Researcher: What surface of the target does the binder cover?

Modeller: A mostly helical patch, mixing hydrophobic and polar side chains, on a putative quinol monooxygenase from Lichenihabitans. Nothing here is measured: structures and outcomes alike come from computational prediction.

Researcher: The target sequence is: MTTRPTVTLTRLIVGATAALLLAFPSLSGSALAQTANPNAPGYVVVVDYTAAPSDMPALTTLVLGVARASVLNEPGCRRFDVERPASAPDHLILFEVFDDEAAFAAHAATPHFKQFGAETAKIKATCVASPGSMLLSLQHP

The starting antibody Fv, numbered sequentially along each chain, is: VH: EVQLQQSGAELVKPGASVKISCKASGYTFTDYNMNWVKQSRGKSLEWIGYIKPSNGYTNYNQRFKGKATLTVDKSSSTAYIQLNSLTSEDSAVYYCARERSFDIEAAQYWGQGTSVTVSS VL: DIVMTQTTSSLSASLGDRVTISCRASQDVIIFLNWYQQKPDGTVKLLLYYASKLASGVPSRFSGSGSGTDYSLTISNLEPEDIATYYCQQDLRLPFTFGGGTKLEIK

Modelled complex:
Amino acid sequence: MTTRPTVTLTRLIVGATAALLLAFPSLSGSALAQTANPNAPGYVVVVDYTAAPSDMPALTTLVLGVARASVLNEPGCRRFDVERPASAPDHLILFEVFDDEAAFAAHAATPHFKQFGAETAKIKATCVASPGSMLLSLQHP
Amino acid sequence: EVQLQQSGAELVKPGASVKISCKASGYTFTDYNMNWVKQSRGKSLEWIGYIKPSNGYTNYNQRFKGKATLTVDKSSSTAYIQLNSLTSEDSAVYYCARERSFDIEAAQYWGQGTSVTVSS
Amino acid sequence: DIVMTQTTSSLSASLGDRVTISCRASQDVIIFLNWYQQKPDGTVKLLLYYASKLASGVPSRFSGSGSGTDYSLTISNLEPEDIATYYCQQDLRLPFTFGGGTKLEIK
Repeated sequence: MTTRPTVTLTRLIVGATAALLLAFPSLSGSALAQTANPNAPGYVVVVDYTAAPSDMPALTTLVLGVARASVLNEPGCRRFDVERPASAPDHLILFEVFDDEAAFAAHAATPHFKQFGAETAKIKATCVASPGSMLLSLQHP
Repeated sequence: EVQLQQSGAELVKPGASVKISCKASGYTFTDYNMNWVKQSRGKSLEWIGYIKPSNGYTNYNQRFKGKATLTVDKSSSTAYIQLNSLTSEDSAVYYCARERSFDIEAAQYWGQGTSVTVSS
Repeated sequence: DIVMTQTTSSLSASLGDRVTISCRASQDVIIFLNWYQQKPDGTVKLLLYYASKLASGVPSRFSGSGSGTDYSLTISNLEPEDIATYYCQQDLRLPFTFGGGTKLEIK
């Protein structure tokens, strides 16, 4: 059972890139972590993307591309899962895990993330981002 | 116009080392990873690894760890591969290839290839 | 490592023909499947990415299809400049891997 932080977030539903820029509180004093503890729980961002049904193939391609680029090019990106909900096929749910909040900030600054934002804006995709902490992650041996 | 210009053919003896250059022009060198690919005569292409020019970070195919060393010179926009302890199995054409651009248009560029011949 | 298999190593066809080249991955590569053309002089260029998207400057007579583990490249109106070897490649997981190639000759 995870308690979602009951932070009063101003949900900003704009183009895909703006939602990631405005959803996070500032954390002072923790910016000096050089290498995240690999055993630390991780910084989780759950992102719900949607677009018009006719644009969902293009959105899917863009999301799969940025997911791949993030895992391959960002040492601080531990995981980037993409799912299509069976009951909502015009949505893609992204489960993103970073070493820490600084690693997520680095993700937002990458060329592949910026290009992803430019391309999703062309198809007017929107998203809602929900940050959190990993409480438990188990992998089948 | 994006170009990747590789250094010329090499004829070398077993046990020697060789360093192949790949000079990039027409784009911001530090924006894209540079891949290296080997093709032995009559065989398919084999990915060696890539280097991130902005900071020198590398990722190697395990099969080439210890054989290949990837470096860059940012001031000359040039990527290098050094091959050590050469044997006849290293005789091949070696290509540099810039990673595909991140947009949907997906431009990718290859060097012309550099032939390395290892002979006794 | 993901093994890419092109069971047809060479293929002969006439100008104007429709030609299909097959590629199979040993595991699901989703859409992360590229096609390359290598001309006889050794020149390599990207034809298709994401299984079916045309790279910049590639004629529309080239098309790709497939998902999961089974993919194909189709040339719908074979022209003389299409003499080349065609390679599939997955770029989902390191190490990136190529198929064995299919050499296309025009008779």

The first round is light I31N, in CDR-L1, where isoleucine rests on target T61 and L64. Is the variant predicted to bind worse than the incumbent, our best design so far?

Modeller: No, they're comparable, so the incumbent stays. Asparagine finds no stable contact, and the binder shifts. Light D91 packs less against target R68, but light I30 reaches target L64, and heavy K52 and D103 reach target N73 and H112, which may compensate.

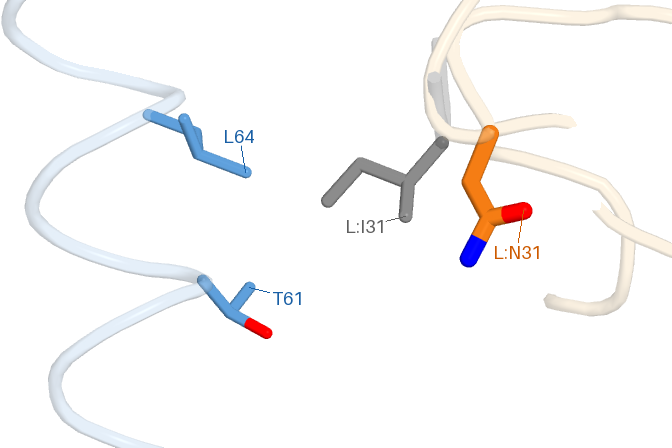
Light I31N beside target T61 and L64, with the old side chain gray, the new one orange and target residues blue. These views use one predicted model apiece and draw its polar contacts as dashes; the text counts only contacts that most of the models share.

Researcher: Light F32, also in CDR-L1, lies against target L64, G65 and R68. Would switching to F32Y improve predicted binding?

Modeller: No, it's a large setback, with no reliable placement on the target. Glycine lets a ring sit close to the helix, perhaps leaving no room for an added hydroxyl.

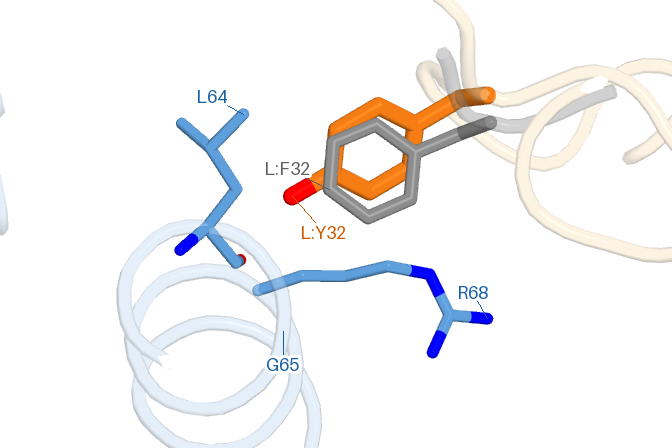
Light F32Y laid onto the earlier pose, with target L64, G65 and R68.

Researcher: Heavy F102, in CDR-H3, leans on target Q115. Is F102L modelled as a poorer binder?

Modeller: Yes, much poorer, and its binding mode is uncertain. Leucine keeps the hydrophobicity, so the ring's reach or flat face probably matters.

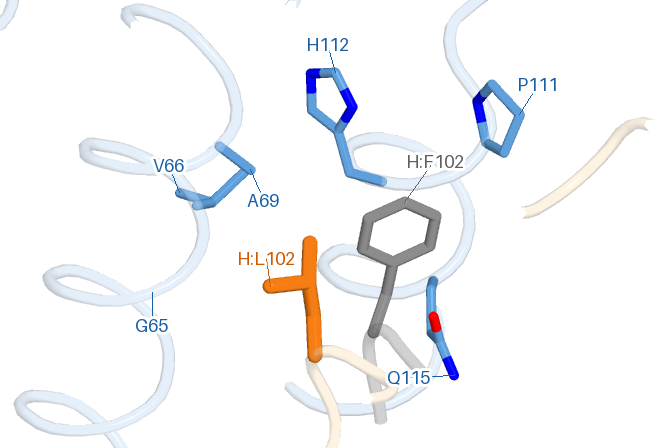
Heavy F102L near target V66, A69, P111, H112 and Q115.

Researcher: Light D91, in CDR-L3, meets target R68 through packing, a backbone hydrogen bond and a salt bridge. Should I expect D91S to boost binding?

Modeller: Yes, a boost is predicted, and this becomes the incumbent. Serine keeps the backbone bond and trades the salt bridge for a hydrogen bond. Target R68 also gains a backbone bond with heavy D103 and packing from heavy E105. Heavy K52 meets target N73, while heavy F102 leaves target Q115. The smaller residue may let CDR-H3 settle around the arginine.

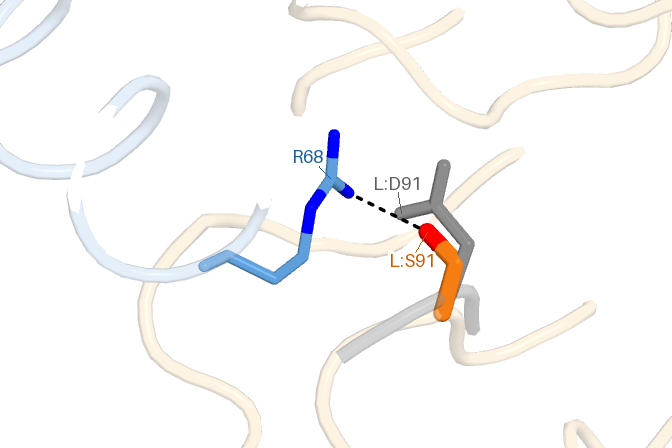
Light D91S beside target R68.

Researcher: Heavy N33, in CDR-H1, hydrogen-bonds to target N73. Is N33V predicted to bind worse than the incumbent?

Modeller: Yes, far worse. Valine only grazes target N73, heavy E105 comes off target L72, and light S91 loses a hydrogen bond to target R68. Valine's side chain cannot hydrogen-bond, which likely removes an anchor.

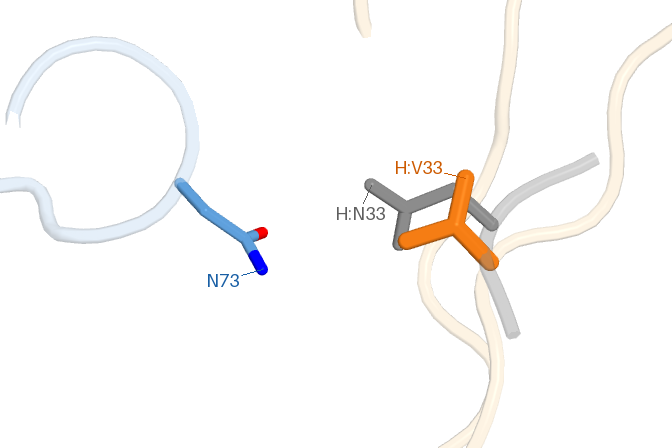
Heavy N33V beside target N73.

Researcher: Heavy I104, in CDR-H3, just brushes target R68. Would adopting I104N improve the predicted binding?

Modeller: No, it's a lateral change, and isn't kept. The asparagine makes a backbone hydrogen bond to target R68, and heavy F102 regains target Q115. But heavy E105 leaves target L72 and light S91 loses a bond to target R68, so gains and losses seem to cancel.

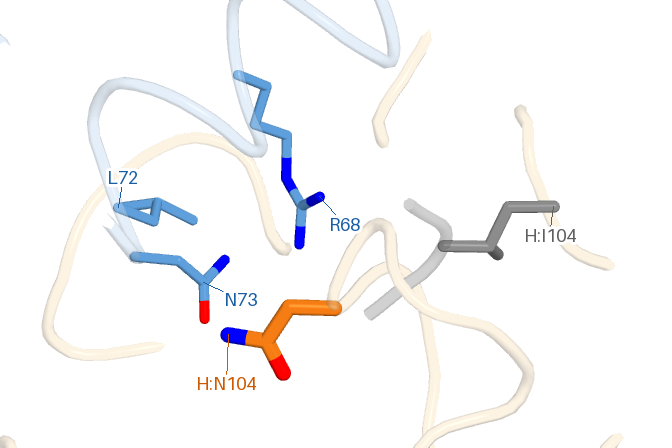
Heavy I104N near target R68, L72 and N73, with the old binder laid onto the new pose.

Researcher: Next is heavy E99P/I104N/E105L, all in CDR-H3. E99 has no lasting contact, I104 skims target R68, and E105 packs against target R68 and L72 and hydrogen-bonds to N73. Is this modelled as a poorer binder?

Modeller: Yes, far poorer, with no trustworthy pose. I104N alone is neutral, so suspicion falls on the other two or the combination. Proline might distort the loop's base.

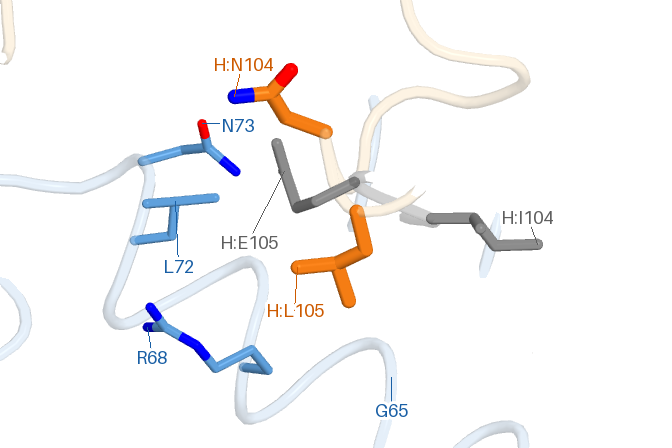
Heavy E105L and I104N near target R68, L72 and N73.

Researcher: Light F32 covers target L64, G65 and R68, while light L94 and F96, in CDR-L3, press on target L72. Should I expect light F32Q/L94M/F96W to boost binding?

Modeller: No, expect a steep decline, with no dependable docking. Three packing residues change shape at once and one turns polar, so none can be singled out.

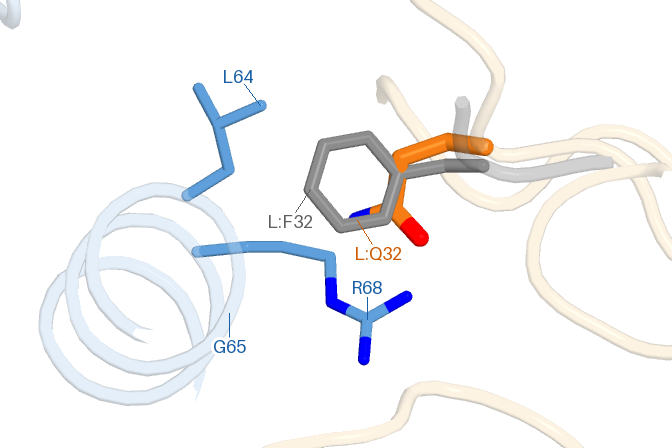
Light F32Q laid onto the earlier pose, with target L64, G65 and R68.

Researcher: Light F32Y returns, now alongside light S91, with the phenylalanine still against target L64, G65 and R68. Is it predicted to bind worse than the incumbent?

Modeller: Yes, far worse, again without a credible pose. The same result with either residue at light 91 suggests the hydroxyl itself fits badly.

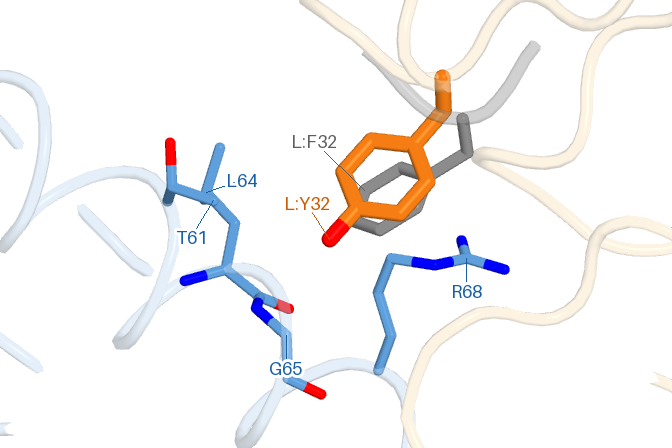
Light F32Y near target T61, L64, G65 and R68.

Researcher: Now heavy Y57D with light I30F/F32W. Heavy Y57, in CDR-H2, rests on target N73 and P75, light I30 on L64, and light F32 on L64, G65 and R68. Would this swap improve predicted binding?

Modeller: No, it's a major setback, and the placement becomes uncertain. Losing a heavy-chain ring or crowding CDR-L1 with larger side chains could each be responsible.

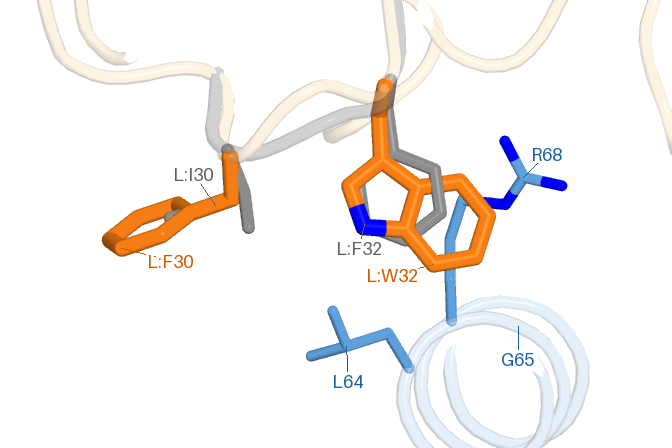
Light F32W and I30F laid onto the earlier pose, with target L64, G65 and R68.

Researcher: Heavy N33L replaces that same hydrogen-bonding partner of target N73. Is it modelled as a poorer binder?

Modeller: Yes, much poorer, with no convincing pose. Leucine is close to asparagine in shape but, like valine, nonpolar, which points to the amide as what counts.

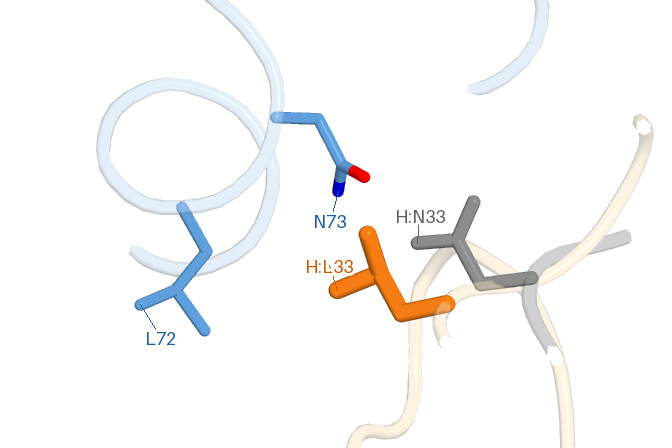
Heavy N33L near target L72 and N73.

Researcher: Light L94 sits against target L72. Should I expect L94F to boost binding?

Modeller: No, a sharp decline is predicted, and no reliable complex emerges. Both residues are hydrophobic, so the rigid ring may simply be too bulky.

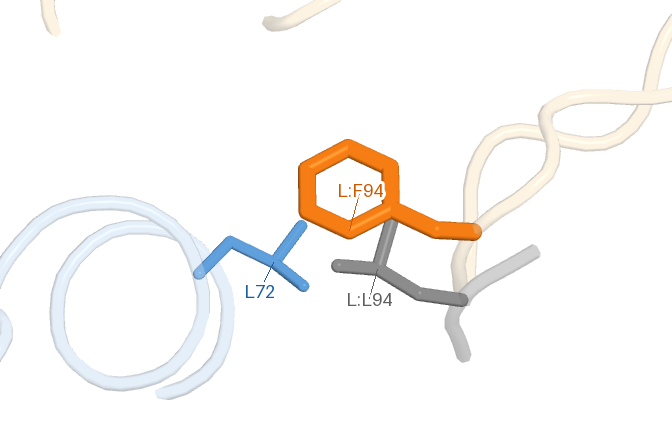
Light L94F beside target L72.

Researcher: Next, heavy I104N/E105L with light S91D. Heavy I104 grazes target R68, heavy E105 contacts R68, L72 and N73, and light S91 hydrogen-bonds to R68. Is the variant predicted to bind worse than the incumbent?

Modeller: No, it's better, and all three carry forward. Light D91 restores the salt bridge and keeps the backbone bond. Heavy L105 packs against target R68 and L72, while heavy N104 remains peripheral. Heavy D103 gains a hydrogen bond to target Q115, though heavy K52 and position 105 lose theirs to target N73. Perhaps aspartate suits light 91 once the nearby glutamate is gone, but no mutation earns sole credit. The result also makes heavy E99P the likelier culprit earlier, although light 91 differs too.

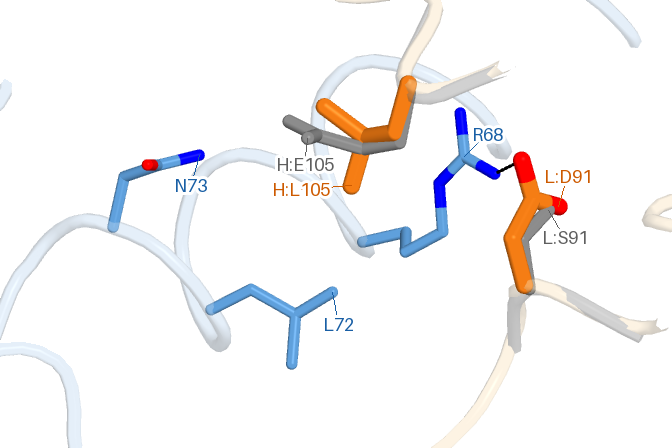
Heavy E105L and light S91D near target R68, L72 and N73.

Researcher: Light F96 also touches target L72. Would moving to F96E improve predicted binding?

Modeller: No, it's a setback. Glutamate holds no consistent contact, and a charged group is probably a poor cover for leucine.

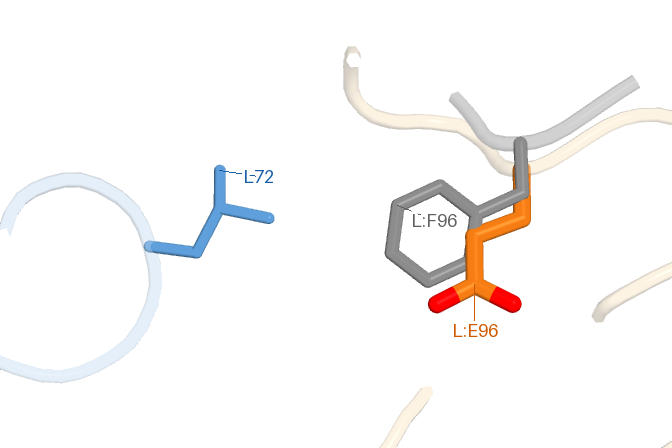
Light F96E beside target L72.

Researcher: Heavy K52, in CDR-H2, lies against target N73. Is K52L modelled as a poorer binder?

Modeller: No, it's a better binder, and becomes the incumbent. Leucine has no persistent target contact, but heavy Y50 now packs against and hydrogen-bonds to target N73, and heavy Y57 bonds to the backbone of target L72. Removing the long, charged lysine may let those tyrosines close in.

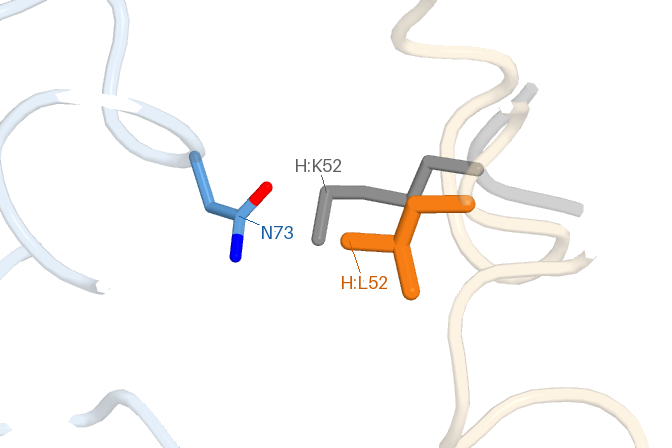
Heavy K52L near target N73.

Researcher: Now heavy Y57W with light Y50F/L92Y. Heavy Y57 bonds to target L72's backbone and rests on N73 and P75. Light Y50, in CDR-L2, touches target T61, and light L92 skims R68 and L72. Should I expect a boost in binding?

Modeller: No, expect a large decline. Heavy W57 keeps the tyrosine's contacts, but light F50 lets go of target T61, and light Y92 only brushes R68. The binder shifts: heavy F102 moves from target P111 to L62 and V66, and heavy D31 reaches P111. Heavy D103 loses its backbone bond to target R68, and light I31 leaves L64. The new contacts apparently don't repay the losses, but the cause isn't isolated.

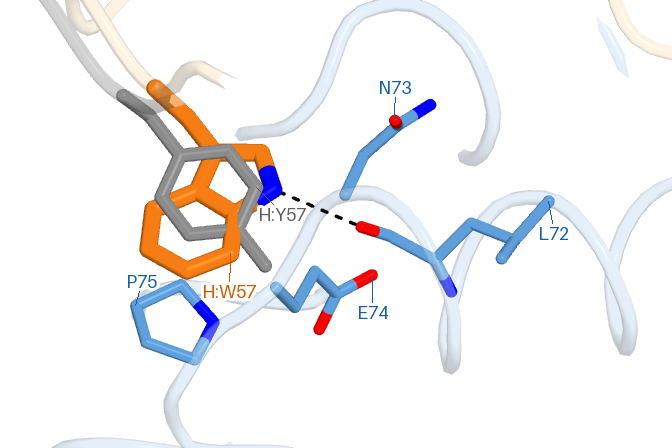
Heavy Y57W near target L72, N73 and P75.

Researcher: Which design is best overall?

Modeller: Heavy K52L/I104N/E105L with the original light chain. It has a confidently modelled interface and is predicted to bind far better than the start.

Its sequence is: VH: EVQLQQSGAELVKPGASVKISCKASGYTFTDYNMNWVKQSRGKSLEWIGYILPSNGYTNYNQRFKGKATLTVDKSSSTAYIQLNSLTSEDSAVYYCARERSFDNLAAQYWGQGTSVTVSS VL: DIVMTQTTSSLSASLGDRVTISCRASQDVIIFLNWYQQKPDGTVKLLLYYASKLASGVPSRFSGSGSGTDYSLTISNLEPEDIATYYCQQDLRLPFTFGGGTKLEIK

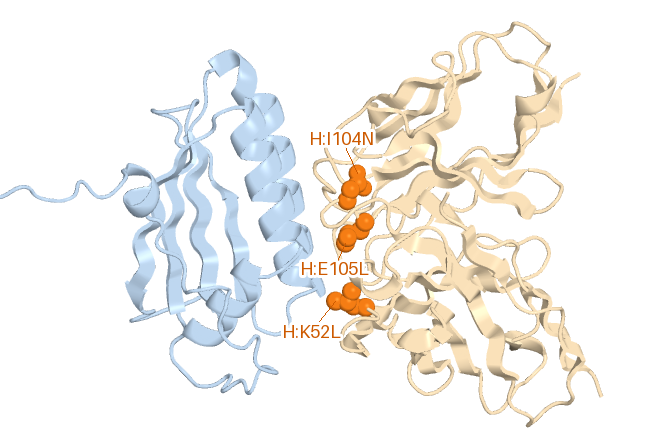
The final complex, target pale blue and binder pale orange, with side chains that differ from the start as orange spheres.

Researcher: What does this target want from a binder?

Modeller: The predictions favor polar partners for target N73, namely an amide at heavy 33 and tyrosine at heavy 50, with heavy Y57 and N59 bonding to target L72's backbone. Leucine beats lysine at neighboring heavy 52. Around target R68, they favor backbone bonds from heavy D103 and light 91, where aspartate works alongside heavy N104 and L105, and serine does better alongside the original CDR-H3.

Packing calls for phenylalanine at light 32 over target L64, G65 and R68, phenylalanine at heavy 102 against target P111, H112 and Q115, and hydrophobic light L94 and F96 around target L72. Light I31 and Y50 cover target T61, though light 31 tolerates asparagine.

The predictions argue against nonpolar residues at heavy 33, tyrosine at light 32, leucine at heavy 102, a ring at light 94, a negative charge at light 96 and, less certainly, proline at heavy 99.